Designing a minibinder against a Kyanoviridae DUF6817 protein

The target was a DUF6817 domain-containing protein from Kyanoviridae, possibly a single domain of it.

Target sequence: MKSTNECIDYIYSMSSNIPHSNITLASHLFGTYSILKRMDAPEYVCLAGLFHSIYSTDEFNCELPVERETVKYYIGEMAEELVFLFCHFRSKDYTILKSENKDLMFINLANMIEHYSELKSDDLKEMIELYQCKLQSDV

Starting minibinder, the first reference: QSKSAKLLYAVIMGRLVQFGQPFREVESLEEVKRLVREVYERLESEEERRRFLEALINAAEAMAEISGAPEAEELIEFLRSLQ

Co-folded model of the target and the binder:
Amino acid sequence: MKSTNECIDYIYSMSSNIPHSNITLASHLFGTYSILKRMDAPEYVCLAGLFHSIYSTDEFNCELPVERETVKYYIGEMAEELVFLFCHFRSKDYTILKSENKDLMFINLANMIEHYSELKSDDLKEMIELYQCKLQSDV
Amino acid sequence: QSKSAKLLYAVIMGRLVQFGQPFREVESLEEVKRLVREVYERLESEEERRRFLEALINAAEAMAEISGAPEAEELIEFLRSLQ
């Protein structure tokens, strides 16, 4: 497993020039990571947030293959499993909300807060509030 | 610093990364203002500076709605003073 700084450097090198909505992918991933840190999430959850878009080909125009073993090498198996699940859910907001997997719920909450800071949406704000209520978080 | 303020700083740090600032954890509004000024002064054109400030103001406004931290309004005033 790599150090947190090595994980940060790896994600920065891969994501800093990739467009993502109205910002760069790096901005989104580091924002999500930073939000999770401020929610006092365990480090493996924070690292899963940092990596949470790494498998999505719709999110990367560069089409670089990223193998699961490489991600496991960086963040460990526990964090990588969260990334894999996060990337492969359809209708993920609703699915994760119902799942009772609190790690995935924290990751998606941070993801949605970061998206809201990019471009506000009433639907997104309502979903954020629903996650906060279910997690009993006042963040 | 409150949890609401720390959440604001986390979101702003993501925007600083967008504009070339290496990621770091920040714990105070004064540290945020210092980093913002450093990025602002490094940007090469008025167009880039305008885009940077607009992105930060938009993010701070969103976070004022979500978290209610008074630091968001103070940061917005600081950002507007640079325009």
């Amino acid at each position: 497993m790599k150090s947190t700084n090595e994980c940060i450097d790896y994600i920065y090198s891969m994501s800093s020039n990739i467009p993502h909505s109205n910002i760069t992918l790096a901005s989104h991933l580091f924002g999500t990571y930073s939000i999770l840190k401020r929610m006092d999430a365990p480090e493996y959850v924070c690292l899963a947030g940092l990596f949470h878009s790494i498998y999505s080909t719709d999110e990367f125009n560069c089409e670089l293959p990223v193998e699961r073993e490489t991600v496991k090498y960086y963040i460990g198996e526990m964090a990588e499993e969260l990334v894999f699940l996060f990337c492969h859910f359809r209708s993920k907001d609703y699915t994760i909300l119902k799942s009772e997997n609190k790690d995935l719920m924290f990751i998606n909450l941070a993801n949605m807060i970061e998206h809201y800071s990019e471009l506000k949406s009433d639907d997104l704000k309502e979903m954020i509030e629903l996650y906060q209520c279910k997690l009993q978080s006042d963040v | 610093q409150s949890k609401s303020a720390k959440l604001l700083y986390a979101v702003i740090m993501g925007r600083l990364v967008q504009f070339g600032q290496p990621f770091r954890e920040v714990e105070s509004l004064e540290e945020v203002k210092r980093l913002v000024r450093e990025v602002y002064e490094r940007l090469e054109s008025e167009e880039e500076r305008r885009r940077f400030l607009e992105a930060l103001i938009n993010a701070a406004e969103a976070m004022a709605e979500i978290s209610g931290a008074p630091e968001a309004e103070e940061l917005i005033e600081f950002l507007r003073s640079l325009q």

All structures and binding outcomes described here were computed rather than measured.

The first mutant was K6I+A62V. The binder's Lys6, in helix 1, had rested against target Arg38, and its Ala62, in helix 3, against target Tyr116, Ser117 and Lys120. Predicted binding was much weaker. No reliable placement emerged, so the cause was uncertain, though a branched valine may have crowded a spot suited to alanine.

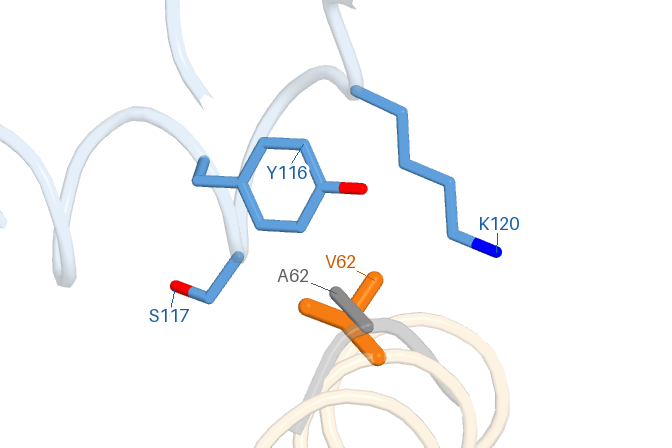
A62V beside target Tyr116, Ser117 and Lys120, with the old side chain gray, the new one orange and target residues blue. In every panel, a dashed line is a polar contact in that particular model; only those that persist from model to model count as bonds in the text.

F23M+A62K changed Ala62 again, along with the binder's loop residue Phe23, which had touched target Ile8, Phe30, Tyr33 and Ser34. Predicted affinity was far lower. Met23 reached target Tyr12 but let go of Tyr33 and Ser34. Lys62 kept alanine's neighbors, while binder Glu65 lost its salt bridge to target Lys120. Both the missing ring and a positive charge beside Lys120 could have hurt.

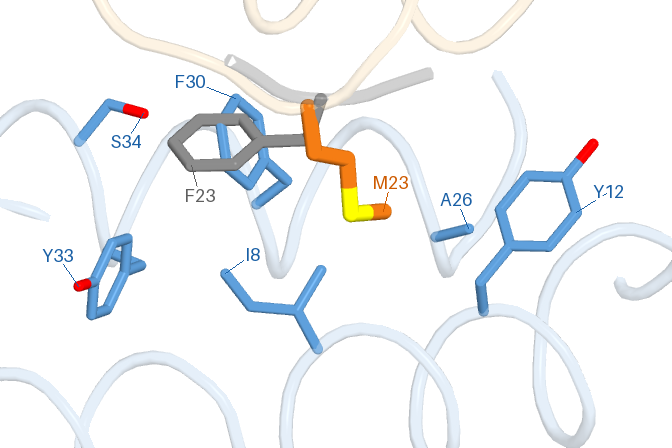
F23M with target Ile8, Tyr12, Phe30, Tyr33 and Ser34.

In V11Q+E27D, the binder's Val11 in helix 1 had touched target Ile35, and its loop residue Glu27 had formed a salt bridge with target Arg38. The mutant was predicted to bind far more weakly and had no dependable pose. Glutamine brought a polar group to a hydrophobic contact, and the shorter aspartate may have struggled to reach the arginine.

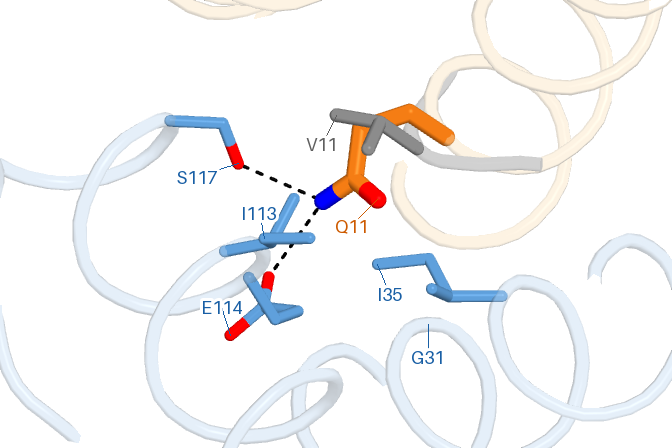
V11Q near target Gly31, Ile35, Ile113, Glu114 and Ser117.

A10D+V11Q+E65P combined that Val11 edit with two others. Binder Ala10, in helix 1, had lain against target Ser34 and Ile35, while Glu65, in helix 3, had hydrogen-bonded to target Tyr116 and paired with Lys120. The modelled interface deteriorated sharply, leaving no trustworthy arrangement. Burying aspartate is costly and proline disrupts helices, so there were several plausible causes.

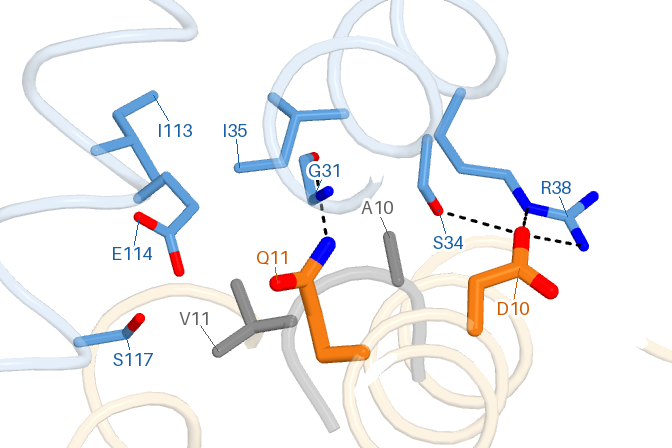
A10D and V11Q near target Ser34, Ile35, Arg38 and Ser117.

G14D+A62I altered binder Gly14, whose backbone in helix 1 had hydrogen-bonded to target Ser27, and Ala62, next to target Tyr116. Predicted affinity was much lower, and the binder's position became uncertain. A charge may have been unwelcome at 14, or isoleucine too bulky at 62.

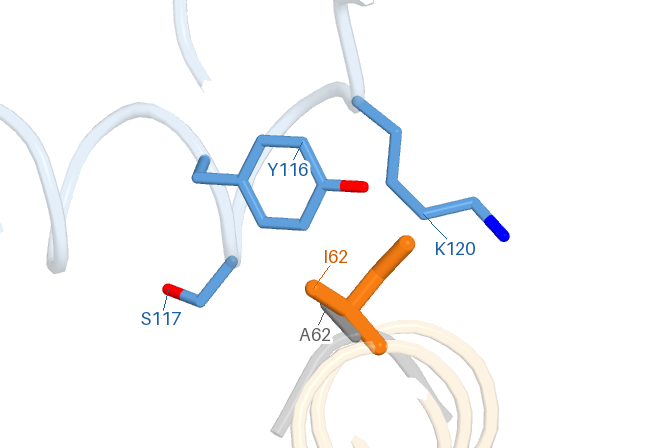
A62I laid onto the reference pose, with target Tyr116, Ser117 and Lys120.

K6I+A10E replaced the binder residues facing target Arg38 and the Ser34 and Ile35 pair. Much weaker binding was predicted, without a settled pose. Despite the nearby arginine, glutamate may have been too large or too charged for alanine's place, although Ile6 could also have contributed.

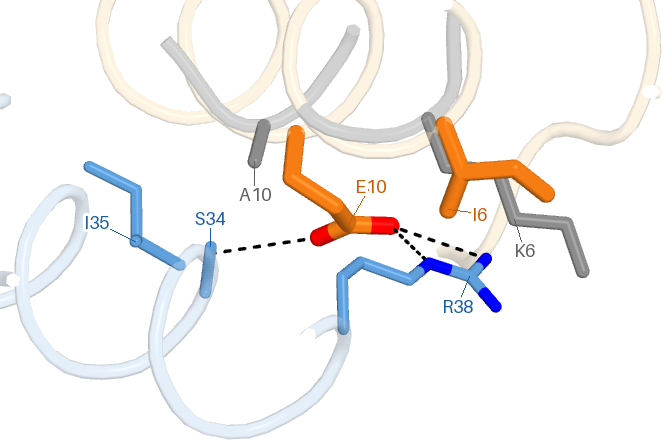
K6I and A10E with target Ser34, Ile35 and Arg38.

K6Q+A10I changed the same binder positions, Lys6 by target Arg38 and Ala10 by Ser34 and Ile35. This mutant was predicted to bind much more weakly. Gln6 hydrogen-bonded to Arg38, and Ile10 touched Ser34 and Arg38 but not Ile35. In the binder's loop, Phe23 lost target Tyr33 and Ser34, and Val26 lost its backbone hydrogen bond to Arg38, suggesting that isoleucine had pushed the loop away.

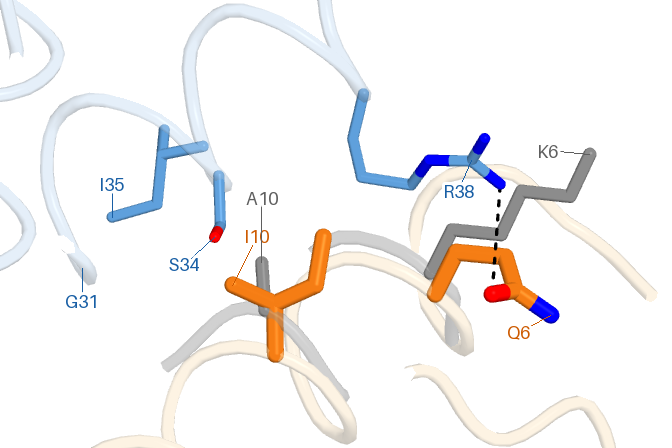
K6Q and A10I with target Gly31, Ser34, Ile35 and Arg38.

K3Y+R15L+Q18H lay entirely in helix 1. Binder Lys3 had grazed target Asp40, Arg15 had hydrogen-bonded to target Ser27 and Ser117 and paired with Glu114, and Gln18 had touched target Ile23 and Ser27. Predicted binding was far weaker. No credible complex was obtained, but leucine could not have made arginine's polar bonds, which made it a likely contributor.

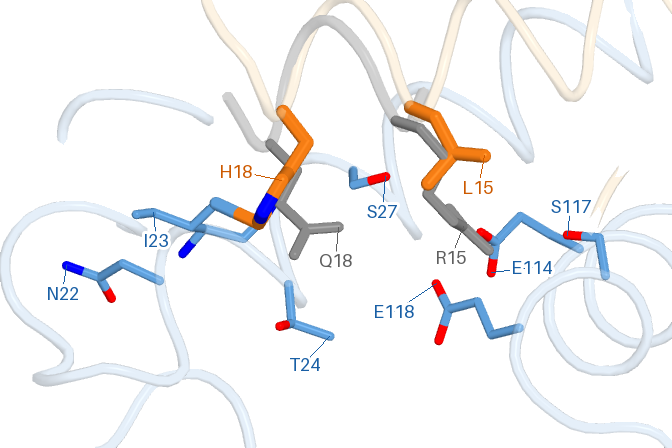
R15L and Q18H near target Ile23, Ser27, Glu114 and Ser117.

A10K+E25D paired an edit at binder Ala10, against target Ser34 and Ile35, with one at loop residue Glu25, salt-bridged to target Lys37. The modelled interface deteriorated greatly. The binder adopted a different pose, in which Lys10 paired with target Asp9 and Asp25 had no steady partner. Lysine probably did not fit the original site.

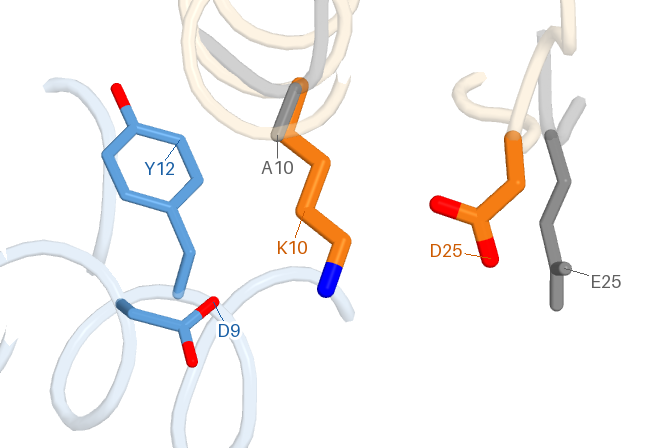
A10K and E25D with target Asp9 and Tyr12, the old binder laid onto the new pose.

R15E+Q18E made acids of binder Arg15, the partner of target Glu114, and Gln18, beside target Ile23 and Ser27. Predicted affinity was far lower, and no pose could be trusted. Reversing the charge at 15 presumably turned attraction into repulsion near target Glu114 and Glu118.

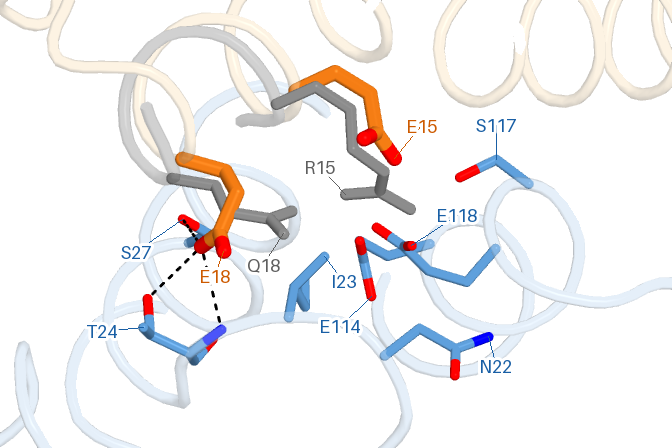
R15E and Q18E near target Ile23, Ser27, Glu114 and Glu118.

In L7Y+A10L+F23N, binder Leu7 in helix 1 and Ala10 had both touched target Ile35, and Phe23 had covered the patch around target Phe30. The mutant was predicted to bind much more weakly, with no consistent placement. Added bulk on the helix and the loss of the loop's hydrophobic ring were both possible reasons.

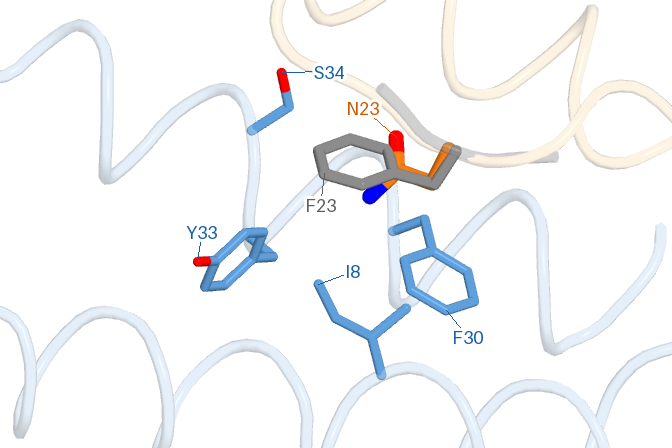
F23N laid onto the reference pose, with target Ile8, Phe30, Tyr33 and Ser34.

K6Q+A10S returned to binder Lys6, against target Arg38, and Ala10, against Ser34 and Ile35. Predicted binding was stronger, and this mutant became the reference. Gln6 stayed against Arg38, while Ser10 kept alanine's contacts and hydrogen-bonded to the side chain and backbone of Ser34. Binder Val11 shifted from target Ile35 to Ser117. K6Q+A10I differed only at 10, so that position evidently suited a small serine far better than isoleucine. Removing a positive charge beside Arg38 may also have helped.

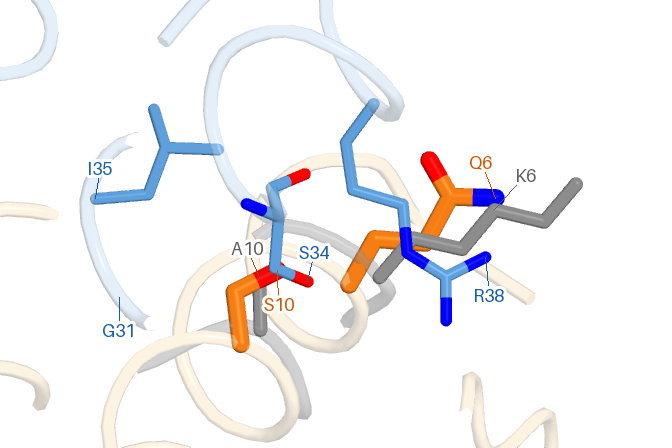
K6Q and A10S with target Gly31, Ser34, Ile35 and Arg38.

S10A+F23Y removed the binder hydroxyl bonded to target Ser34 and added one to the ring touching target Ile8, Phe30, Tyr33 and Ser34. Predicted affinity was essentially unchanged, and the reference stayed. Ala10 lost the hydrogen bonds, Tyr23 kept the ring's contacts, and binder Val11 returned to target Ile35. Either serine's bonds were worth little or the tyrosine offset their loss.

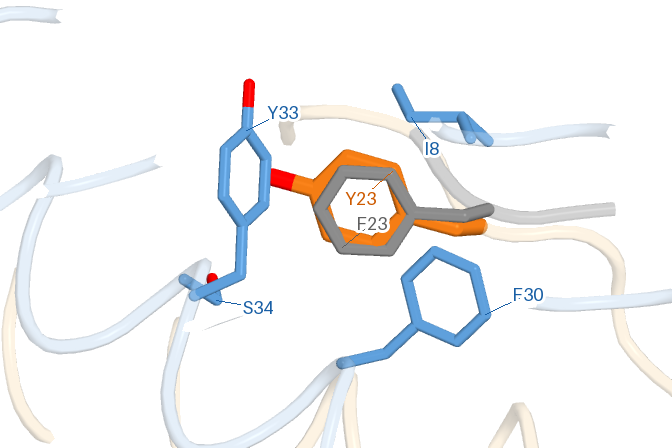
F23Y with target Ile8, Phe30, Tyr33 and Ser34.

F23Y+A55I+N58Q joined the same edit of the ring by target Phe30 to two in helix 3. Binder Ala55 had lacked a steady contact, and Asn58 had hydrogen-bonded to the backbone of target Glu118. The modelled interface improved, and all three edits were carried forward. Tyr23 now hydrogen-bonded to target Ser34, Ile55 brushed target Asn22 and Ile23, and Gln58 kept the Glu118 bond while adding one to Asn22. The longer side chains seemed to bring a target loop within reach, though no edit could be credited alone.

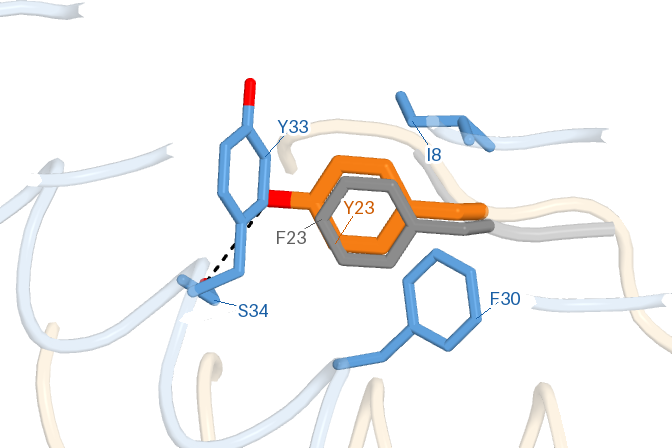
F23Y among target Ile8, Phe30, Tyr33 and Ser34.

S10A+Q18E changed binder Ser10, bonded to target Ser34, and Gln18, which had touched target Ile23, Thr24 and Ser27 and bonded to the Thr24 backbone. Far weaker binding was predicted. Ala10 gave up the Ser34 bonds. Glu18 kept the Thr24 bond and gained one to Ser27, while binder Arg15 lost its bonds to that serine. Since S10A had been tolerated alongside F23Y, the new charge at 18 was the likelier cause.

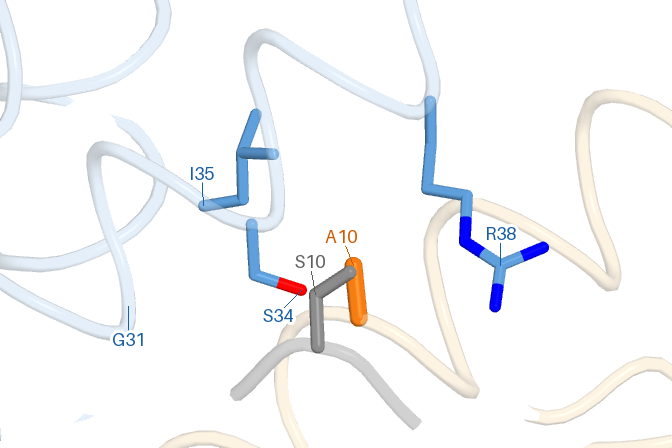
S10A with target Gly31, Ser34, Ile35 and Arg38.

R15Y+E27K replaced binder Arg15, which had linked target Ile23, Ser27, Glu114 and Ser117, and Glu27, the partner of target Arg38. Predicted affinity was much lower. Tyr15 hydrogen-bonded to target Ser117 and the Glu118 backbone but left Ser27 and Glu114, and Lys27 found no lasting contact. The remaining hydrogen bonds apparently could not make up for the lost salt bridges.

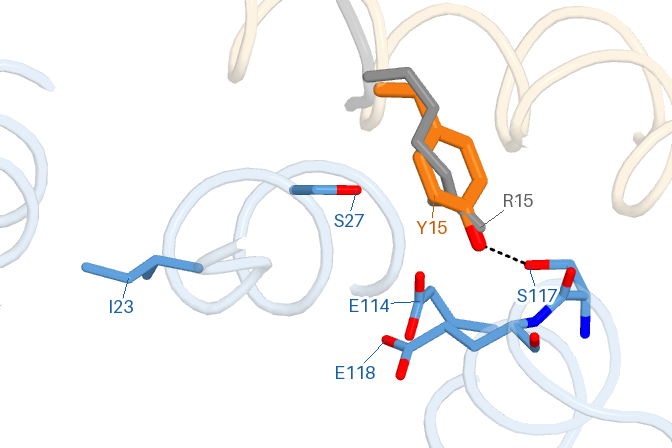
R15Y with target Ile23, Ser27, Glu114, Ser117 and Glu118.

In Q18L+V26L, binder Gln18 had bonded to the backbone of target Thr24, and loop residue Val26 had bonded through its own backbone to target Arg38. The mutant was predicted to bind far more weakly and could not be placed reliably. Leucine at 18 lacked the amide's hydrogen bonding, while at 26 it may have disturbed the loop.

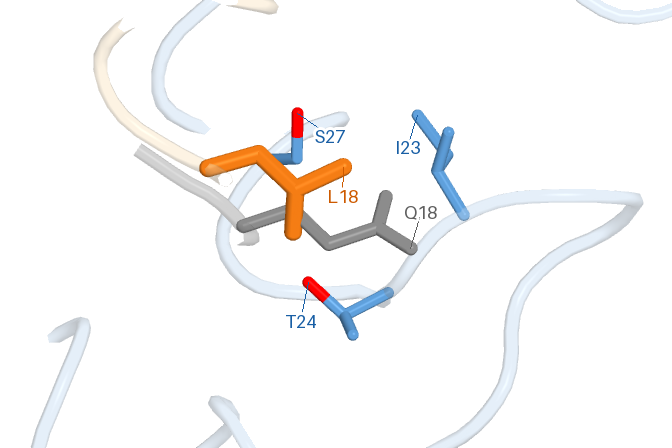
Q18L with target Ile23, Thr24 and Ser27.

L7I+G14V altered binder Leu7, which had touched target Ile35 and Val139, and Gly14, with its backbone bond to target Ser27. Predicted affinity was higher, and the mutant became the reference. Ile7 met target Ile35, Arg38 and Met39, and Val14 settled against target Ser27, Phe30 and Gly31. Binder Val11 regained Ile35, and Ser10 switched its hydrogen bonding from Ser34 to Arg38. Valine probably filled space left by two facing glycines, though its effect was not separated from that of Ile7.

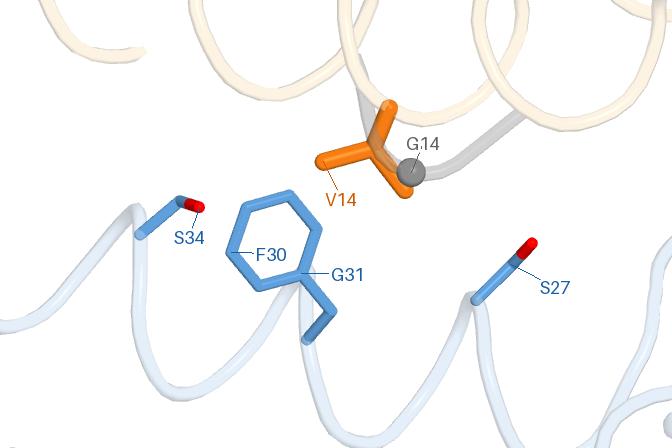
G14V with target Ser27, Phe30, Gly31 and Ser34.

Q18W+I66S replaced binder Gln18, bonded to target Thr24 and Ser27, and Ile66 in helix 3, which had rested against target Ile113 and Tyr116. The modelled interface deteriorated severely. Trp18 only touched Thr24 and Ser66 only Tyr116, while binder Ile55 and Gln58 lost contacts with target Asn22 and Glu118. Both the missing hydrogen bonds and the reduced hydrophobic packing were likely costs.

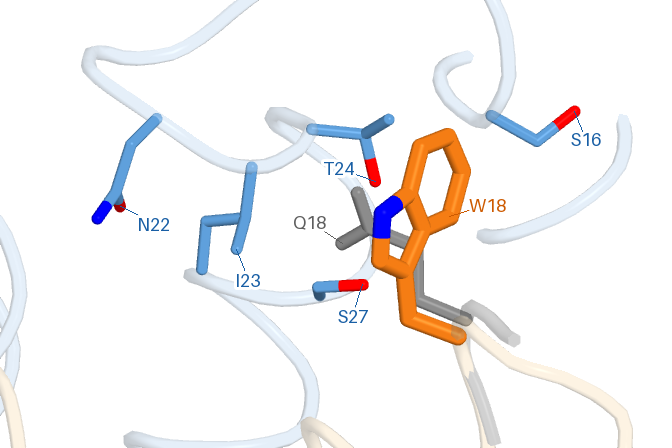
Q18W with target Asn22, Ile23, Thr24 and Ser27.

The best design carried K6Q+L7I+A10S+G14V+F23Y+A55I+N58Q. It was predicted to bind far more tightly than the start, with a confidently modelled interface.

Final sequence: QSKSAQILYSVIMVRLVQFGQPYREVESLEEVKRLVREVYERLESEEERRRFLEILIQAAEAMAEISGAPEAEELIEFLRSLQ

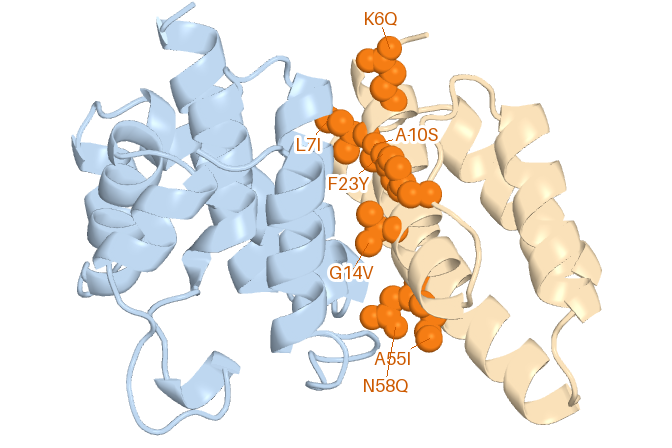
The final complex, with the target pale blue, the binder pale orange and side chains that differ from the start as orange spheres.

The predictions favored a close fit between binder helix 1 and the target helix running from Ser27 to Met39. That meant modest hydrophobic side chains at binder positions 7, 11 and 14, serine or alanine at 10, and glutamine at 6 beside target Arg38. They favored keeping binder Arg15 for target Glu114 and a neutral Gln18 for target Thr24 and Ser27. In the binder's loop, they favored an aromatic ring at 23 against target Phe30, with the Val26 backbone and Glu27 holding Arg38.

On helix 3, the favored residues were Ile55 and Gln58 near target Asn22 and Glu118, a small Ala62 against target Tyr116, Glu65 opposite target Lys120, and hydrophobic Met63 and Ile66 against target Ile113. Every mutant with bulk or charge at 10, a larger residue at 62, or a replacement for Arg15, Gln18 or Glu27 had much weaker predicted binding. Those edits always came with others, so they are best treated as likely hazards rather than individually established ones.